# Side-chain swaps in an antibody against a Bacillota DNA-packaging protein

The target is a DNA-packaging protein from Bacillota, or possibly one domain of it: MLGKIKLDLRIAHGAMDSDIQDNIDACLSDLARVGVVLIENADPLIVKAVKLYCRWQYNFENQADRYMKAYMSLRDALSLCGDYKGED

The starting binder is an antibody Fv: VH: QVQLVQSGAEVKKPGASVKVSCKASGYTFTNFWMNWVRQAPRQGLEWMGMILPGSGDTRYAQKFKDRVTMTRDTSTSTVYMELSSLRSEDTAVYYCAHLSRRRGINIGLAYWGQGTLVTVSS VL: DIVMTQTPLSLSVTPGQPASISCRSSESLLNLVGRLALYWYLHKPGQPPQLLIYLASNRASGVPDRFSGSGSGTDFTLKISRVEAEDVGVYYCMQGLQTPFTFGGGTKVEIK

Computed backbone of the complex, before any changes:
């Protein structure tokens, strides 16, 4: 996951790795809050959600509001897909 | 088996509030959205909102957003729906309904409470 | 909000004859993983609504095989191959794609 997000943010150096990982973990926690718990790092929609979240957090290309809205829309749609929720 | 048991019928005056309870059993309470759906006399079904008891996260239909509050008590496996500033048009049967899954697939509102009649009369 | 339009408003059916109910959505109900978020309910007098069909075409547990659902995109149909007395009530379609979840206006089915 970290490598994919760094590439998406166009960050080649390692100085921000700890902060980026913290934001990845925060995104996954926000997904869990709405019941999106069956998550795999290679799942394309989960990767897309994390990319949008991190673009929002780092104000990527000065478009933070656009990425925030896109993230929330994707998160809410995922929360209504049984495919990403736990068994029970 | 999943069971949803609601509180009893209520009679209210316009401007009052009502709080309907829905006690759940037979599943992991925290893991499933609990929905509230109502039906006014001679009208169709109307979705009001839902709560995910594990996080307490709520989503409300815009029509009710300023008047409805949904809460839960995980120690009693109970969800509550409170509707304030009641009007005569809020007279309806209120249902709680479990957004169910089977093998990771949403199967819809598969289990319903028995309904709670709320009558708002002037 | 997704508008659900249901036709007809009522059906009067001779016992043993087929019935067909149409539901149309203002937007496609295809979700992110390729499932149609369309559900059918039967509301009988004195009972809570009962789930009949989930994801457009799958029968819920305990629902007789005379009930079938079909459709794609924005057009959906519930069919009852042979209507029985126990099938009397109001049928509703519902979209579960996005909140607020929305119902069709209902179709009252009666035996004549």
């Amino acid at each position: 996951m970290l490598g994919k997000i760094k590439l998406d943010l166009r960050i080649a150096h390692g100085a921000m790795d700890s902060d980026i990982q913290d934001n990845i973990d925060a995104c996954l926690s926000d997904l869990a809050r709405v019941g999106v718990v069956l998550i795999e790092n290679a799942d394309p929609l989960i990767v897309k959600a994390v990319k949008l979240y991190c673009r929002w957090q780092y104000n990527f290309e000065n478009q933070a509001d656009r990425y925030m809205k896109a993230y929330m829309s994707l998160r809410d749609a995922l929360s209504l897909c049984g495919d990403y929720k736990g068994e029970d | 088996q999943v069971q949803l048991v609601q509180s009893g019928a209520e009679v209210k005056k316009p401007g009052a509030s009502v709080k309907v309870s829905c006690k759940a059993s037979g599943y992991t309470f925290t893991n499933f959205w609990m929905n509230w759906v109502r039906q006014a006399p001679r009208q169709g079904l109307e979705w009001m909102g839902m709560i995910l008891p594990g996080s307490g996260d709520t989503r409300y239909a815009q029509k009710f957003k300023d008047r409805v509050t949904m809460t839960r008590d995980t120690s009693t496996s109970t969800v509550y729906m409170e509707l304030s500033s009641l009007r005569s048009e809020d007279t309806a049967v209120y249902y709680c309904a479990h957004l169910s899954r089977r093998r990771g697939i949403n199967i819809g509102l598969a289990y319903w409470g028995q309904g709670t009649l709320v009558t708002v009369s002037s | 909000d997704i508008v659900m339009t249901q036709t007809p408003l009522s059906l009067s059916v001779t016992p043993g004859q087929p019935a067909s109910i149409s539901c149309r959505s203002s937007e496609s109900l295809l979700n992110l993983v390729g499932r149609l978020a369309l559900y059918w309910y039967l509301h009988k007098p004195g009972q809570p609504p009962q789930l009949l069909i989930y994801l457009a075409s799958n029968r819920a547990s305990g629902v007789p095989d005379r009930f079938s659902g079909s459709g794609s995109g924005t057009d959906f149909t519930l069919k009852i191959s042979r209507v029985e007395a126990e099938d009397v009530g109001v049928y509703y379609c519902m979209q579960g794609l996005q909140t607020p979840f929305t119902f069709g206006g209902g179709t009252k089915v009666e035996i004549k």

The site spans helical target residues such as R33, V34 and D76 to L80, and continues through C81 and D83 into the loop from K85 to D88. Numbering runs sequentially along each chain, without an antibody scheme.

All structures and outcomes here are computed predictions, untested by experiment. Each candidate is made from, and compared with, the best design so far, called the reference.

## Heavy-chain S55R and N106Y

Q: Heavy-chain S55 rests against target R33 and hydrogen-bonds to its backbone, while heavy-chain N106 bonds to the backbone of target L80. Does swapping in S55R and N106Y gain or lose affinity?

A: It loses predicted affinity. The candidate has no reliable modelled placement, so its contacts are unknown. The larger side chains may not fit so near the target's backbone, but neither can be singled out.

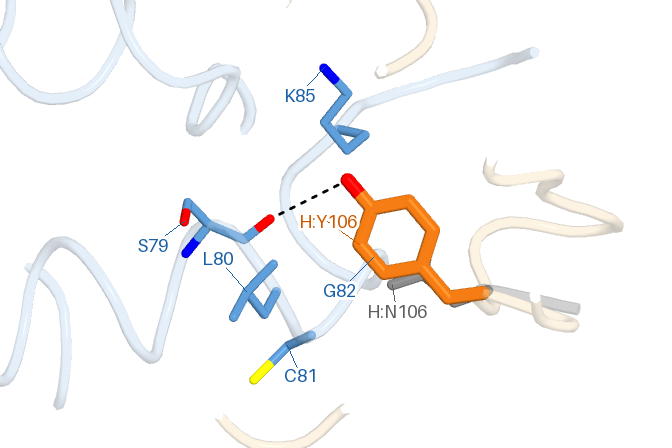
Heavy-chain N106Y near target L80, C81 and G82, with the old side chain gray, the new one orange and target residues blue. These views use one predicted model apiece and draw its polar contacts as dashes; some don't hold up in repeat predictions, and the text doesn't count them.

## Heavy-chain W33Y and N106G

Q: Heavy-chain W33 grazes target V34, S79 and K85, and heavy-chain N106 bonds to target L80. If built, would a candidate with W33Y and N106G beat the reference?

A: Probably not; it is predicted to fall far short. Again, no dependable complex emerges. Glycine removes a hydrogen-bonding side chain and may loosen CDR-H3, though losing the tryptophan could matter too.

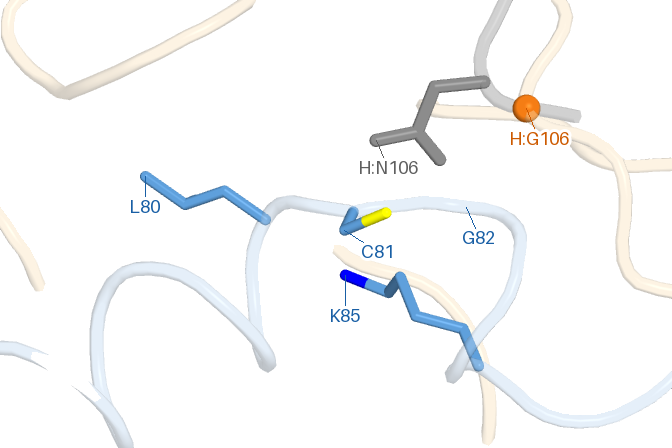
Heavy-chain N106G with target L80, C81, G82 and K85.

## Heavy-chain L52F

Q: Heavy-chain L52, in CDR-H2, sits against target V34. Would L52F make a stronger or a weaker candidate?

A: Stronger, the prediction suggests. The phenylalanine reaches target G35. Glycine leaves its backbone exposed, which plausibly suits a flat ring. This candidate becomes the reference.

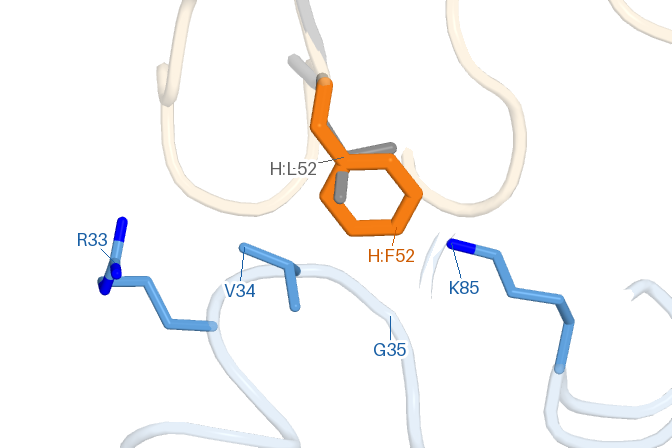
Heavy-chain L52F beside target R33, V34 and G35.

## Heavy-chain R102K and N106D

Q: In CDR-H3, heavy-chain R102 only brushes target D88, and heavy-chain N106 bonds to the backbone of target L80. How is binding affected by R102K with N106D?

A: Positively, and by a large predicted margin. Heavy-chain K102 makes no lasting contact, but D106 packs against target C81, hydrogen-bonds to the G82 backbone and forms a salt bridge with K85. Light-chain N31 also meets target C81. The aspartate looks like the cause, although this pair cannot establish that. Both swaps enter the reference.

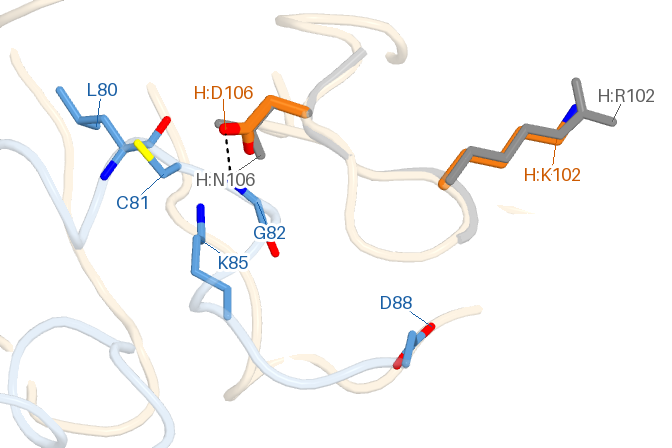
Heavy-chain N106D and R102K with target C81, G82, K85 and D88.

## Light-chain L32M and R35N

Q: In CDR-L1, light-chain L32 nestles against target L45, A77, L78 and C81, while light-chain R35 forms a salt bridge with target D83. Which better describes the L32M and R35N candidate, a stronger binder or a weaker one?

A: A weaker one, as modelled. Methionine covers a similar greasy patch, trading target C81 for L74, and light-chain V33 replaces N31 against that cysteine. The new asparagine holds nothing steadily. The lost salt bridge is a likely cost, though the swaps are not separated.

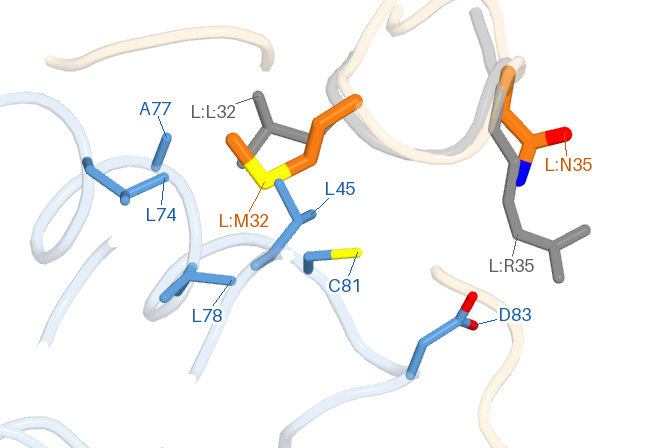
Light-chain L32M and R35N with target L45, L74, A77, L78 and D83.

## Heavy-chain R101Y and D106N

Q: Heavy-chain R101 lies against target K85, despite their shared charge, and bonds to the G86 backbone. Heavy-chain D106 engages target C81, G82 and K85. Do R101Y and D106N gain or lose affinity?

A: They lose a great deal of predicted affinity. The tyrosine lies against target G82 and K85, the asparagine returns to the L80 backbone, and light-chain N31 leaves target C81. Any relief from charge repulsion seems too small to offset the lost polar contacts.

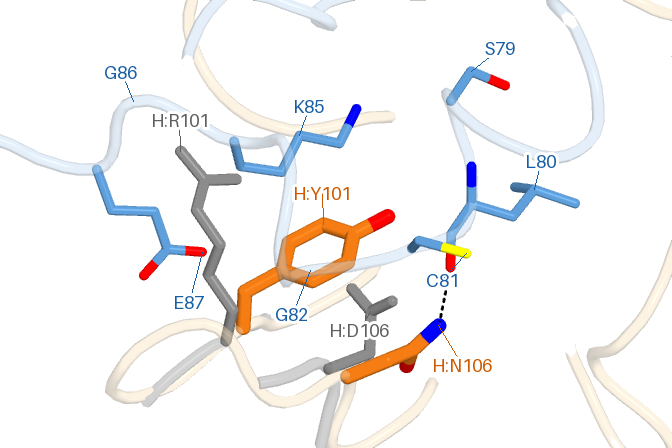
Heavy-chain R101Y and D106N with target L80, G82, K85 and G86.

## Heavy-chain F32R and D57S

Q: Heavy-chain F32 leans on target D88, and heavy-chain D57 pairs with the charge of target R33. Would a candidate built with F32R and D57S outdo the reference?

A: Probably not; it is expected to do far worse. The arginine gains a salt bridge to target D88 and a bond to the G86 backbone. Serine offers target R33 only a hydrogen bond, and heavy-chain F52 loses contact with target V34. Perhaps a salt bridge at the target's potentially mobile end cannot replace one on a helix, but either swap could be responsible.

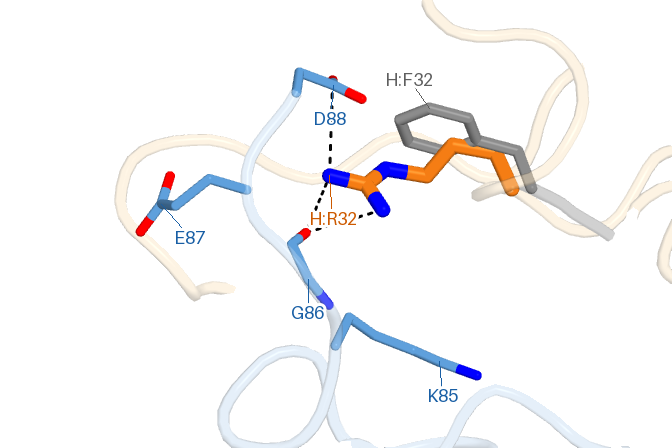
Heavy-chain F32R near target G86 and D88.

## Heavy-chain D106N

Q: Heavy-chain D106 touches target C81, bonds to G82 and pairs with K85. Would D106N alone give a stronger or a weaker candidate?

A: Far weaker, by prediction. Asparagine exchanges those contacts for the target L80 backbone, and light-chain N31 loses target C81. The two side chains are nearly the same size, so the negative charge probably matters. This reversal also supports crediting N106D for the earlier gain.

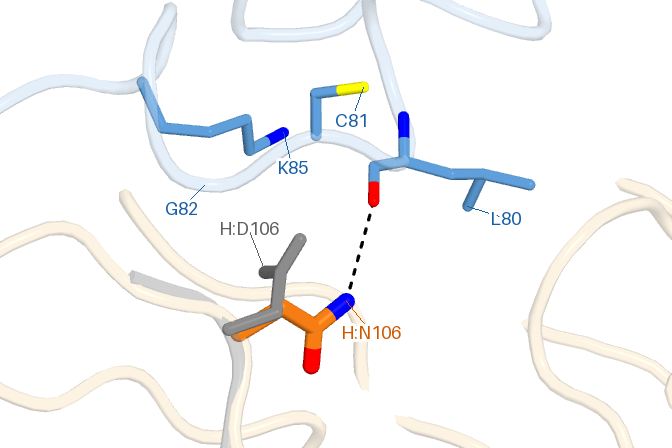
Heavy-chain D106N with target L80, C81, G82 and K85.

## Light-chain N31Y

Q: Light-chain N31, in CDR-L1, sits against target C81. What does N31Y do to binding?

A: It harms predicted binding severely. The modelled arrangement is too uncertain to read contacts from. A bulky ring may simply lack room here.

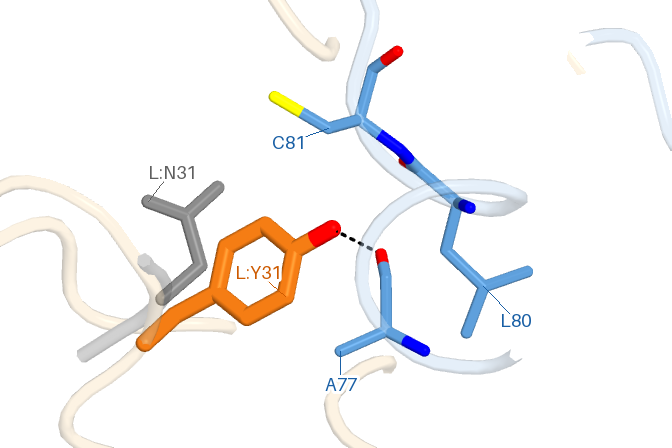
Light-chain N31Y near target A77, L80 and C81.

## Heavy-chain R59G

Q: Heavy-chain R59, in CDR-H2, packs against target D76, forms a salt bridge with it and hydrogen-bonds to S79. Is the R59G candidate better described as a stronger or a weaker binder?

A: A much weaker one, as computed. Glycine keeps none of these contacts. With no other swap involved, the result suggests that arginine's reach and charge anchor the antibody to this helix.

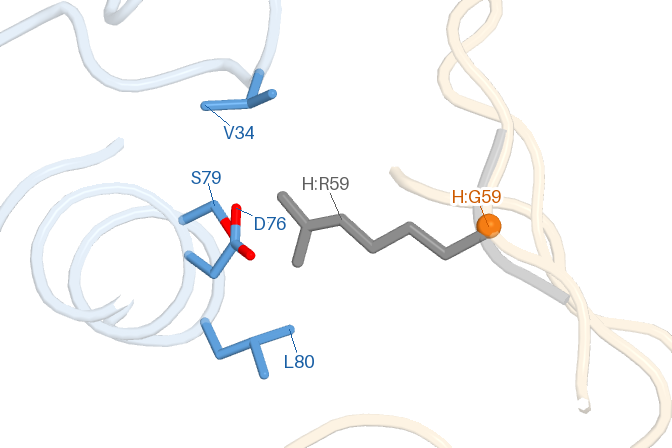
Heavy-chain R59G with target D76 and S79.

## Heavy-chain R101Y and light-chain F101Y

Q: Heavy-chain R101 contacts target K85 and the G86 backbone, while light-chain F101, in CDR-L3, covers target L80. Does swapping both for tyrosine gain or lose affinity?

A: It loses affinity in the prediction. Heavy-chain Y101 packs against target K85 and G86 and keeps the backbone bond, and light-chain Y101 still covers target L80. These contacts do not explain the decline.

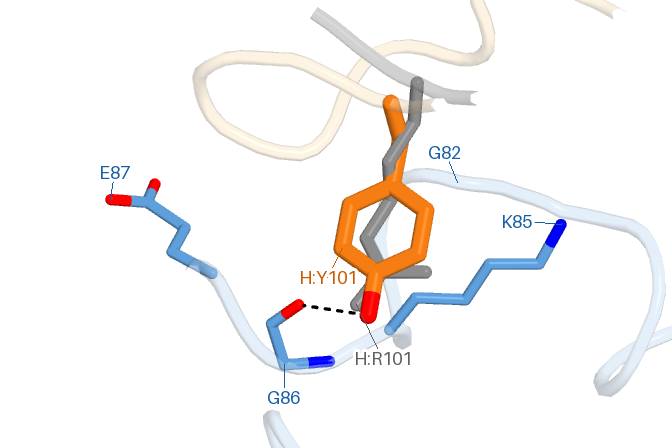
Heavy-chain R101Y beside target K85 and G86.

## Heavy-chain D106N and A110D

Q: Heavy-chain D106 holds target C81, G82 and K85, whereas heavy-chain A110 has no regular partner on the target. If made, would the D106N and A110D candidate beat the reference?

A: Probably not; it trails far behind in the prediction. Asparagine again bonds to the target L80 backbone, and the new aspartate makes no stable contact. A negative charge moved along CDR-H3 to position 110 apparently cannot substitute for one at 106.

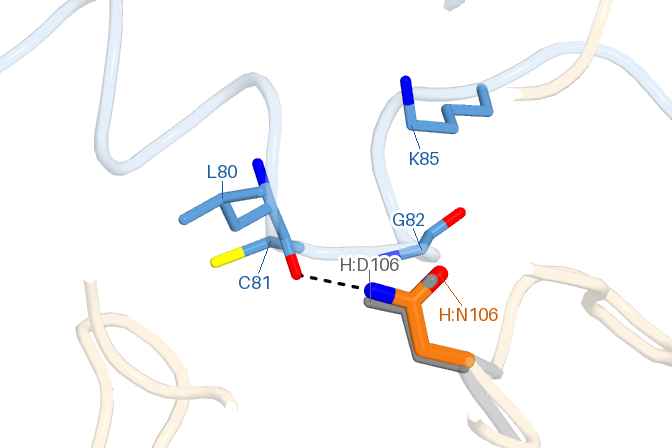
Heavy-chain D106N near target L80, G82 and K85.

## Light-chain V33R

Q: Light-chain V33, in CDR-L1, rests on target D83. Would V33R make the candidate stronger or weaker?

A: Weaker, the prediction suggests. The arginine forms a salt bridge with target D83 and packs against C81, D83 and Y84, while light-chain N31 loses target C81. That loss, or crowding of positive charge near light-chain R35, may outweigh the new contacts.

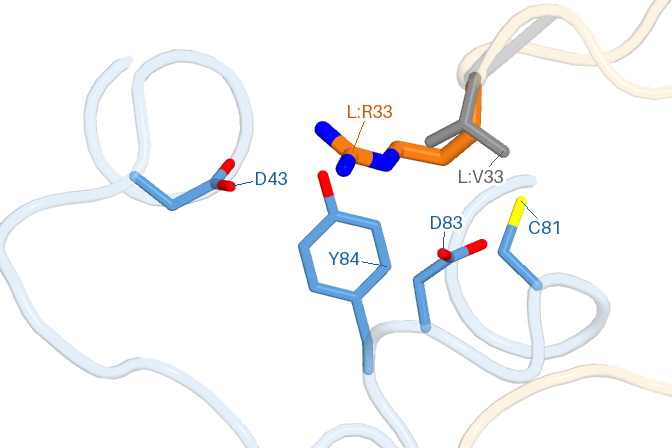
Light-chain V33R with target C81, D83 and Y84.

## Light-chain V33R and G96D

Q: Light-chain V33 rests on target D83, and light-chain G96, in CDR-L3, skims target L80. How does binding respond to V33R with G96D?

A: Positively, as modelled, and both swaps enter the reference. The arginine makes the same contacts as before and adds a hydrogen bond to target Y84. The aspartate hardly meets target L80.

Elsewhere, heavy-chain R101 shifts its backbone bond from target G86 to L80, packs against G82 and escapes the charge of K85. Heavy-chain F32 gains contact with target K85, while heavy-chain G104 loses its backbone bond to target D83. Since V33R alone does worse, G96D makes the difference in this pairing, perhaps by balancing nearby arginines and repositioning the loops. It is not tested by itself.

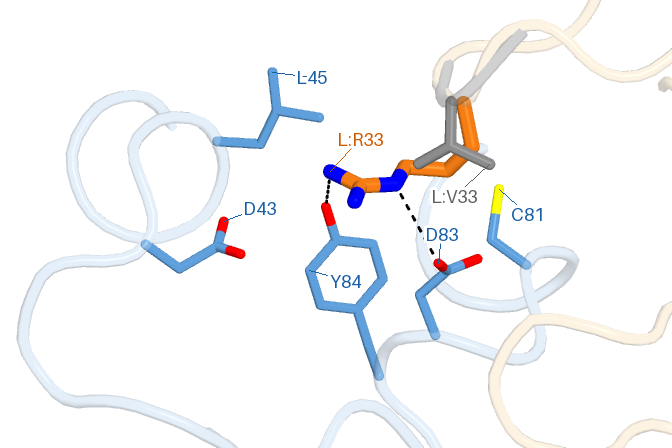
Light-chain V33R with target L45, C81, D83 and Y84.

## Light-chain Q98Y

Q: Light-chain Q98, in CDR-L3, has only glancing contact with target L80. Which describes the Q98Y candidate, a stronger binder than the reference or a weaker one?

A: A far weaker one, by prediction. Tyrosine engages target L80 no better, and heavy-chain R101 moves from that residue's backbone to those of target K85 and G86. The effect may be indirect, since the local contacts do not explain its size.

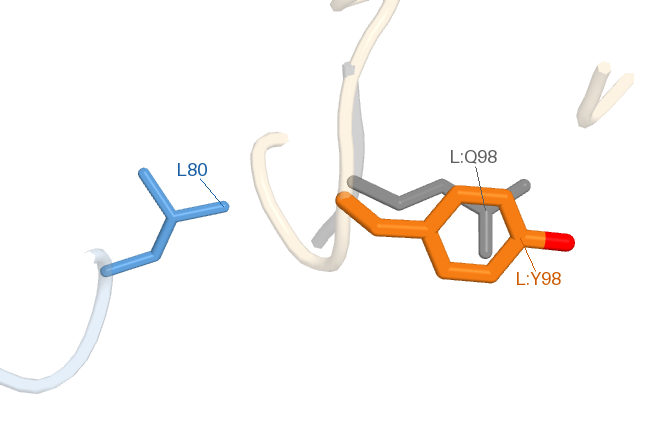
Light-chain Q98Y near target L80.

## What this target wants from a binder

The best design overall carries heavy-chain L52F, R102K and N106D with light-chain V33R and G96D. It is predicted to bind far better than the start, and its interface is modelled with confidence.

Its sequence is: VH: QVQLVQSGAEVKKPGASVKVSCKASGYTFTNFWMNWVRQAPRQGLEWMGMIFPGSGDTRYAQKFKDRVTMTRDTSTSTVYMELSSLRSEDTAVYYCAHLSRKRGIDIGLAYWGQGTLVTVSS VL: DIVMTQTPLSLSVTPGQPASISCRSSESLLNLRGRLALYWYLHKPGQPPQLLIYLASNRASGVPDRFSGSGSGTDFTLKISRVEAEDVGVYYCMQDLQTPFTFGGGTKVEIK

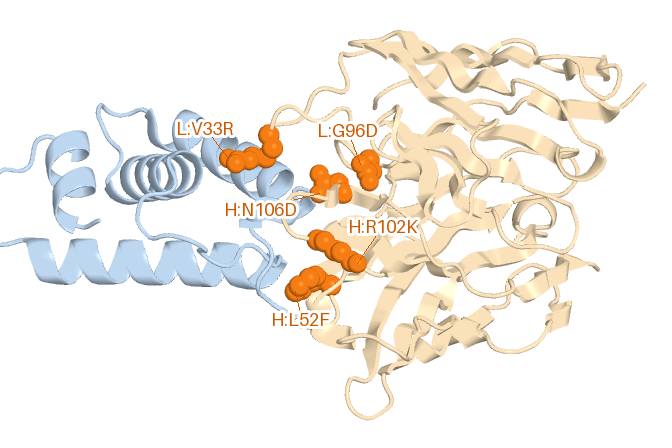
The whole final complex, with the target pale blue, the binder pale orange and side chains that differ from the start as orange spheres.

The predictions most clearly favor aspartate at heavy-chain 106 and arginine at heavy-chain 59, the latter facing target D76 and S79. In the final model, the aspartate bonds to the target G82 backbone but lies near the like charge of D83 and lacks the earlier K85 salt bridge, so that pairing may not be its whole value.

Paired swaps give more tentative support for keeping heavy-chain D57 opposite target R33 and light-chain R35 opposite target D83. The favored design also places nonpolar side chains on nonpolar surfaces: heavy-chain F52 on target V34 and G35, light-chain L32 on target L45, A77 and L78, and light-chain F101 on target L80. Arginine at light-chain 33 is favored only alongside light-chain D96.

The predictions argue against neutralizing heavy-chain D106, removing the side chain of heavy-chain R59, or putting tyrosine at light-chain 31 or 98. They also caution against judging a swap by its new salt bridge alone, since neighboring contacts can be lost along the way.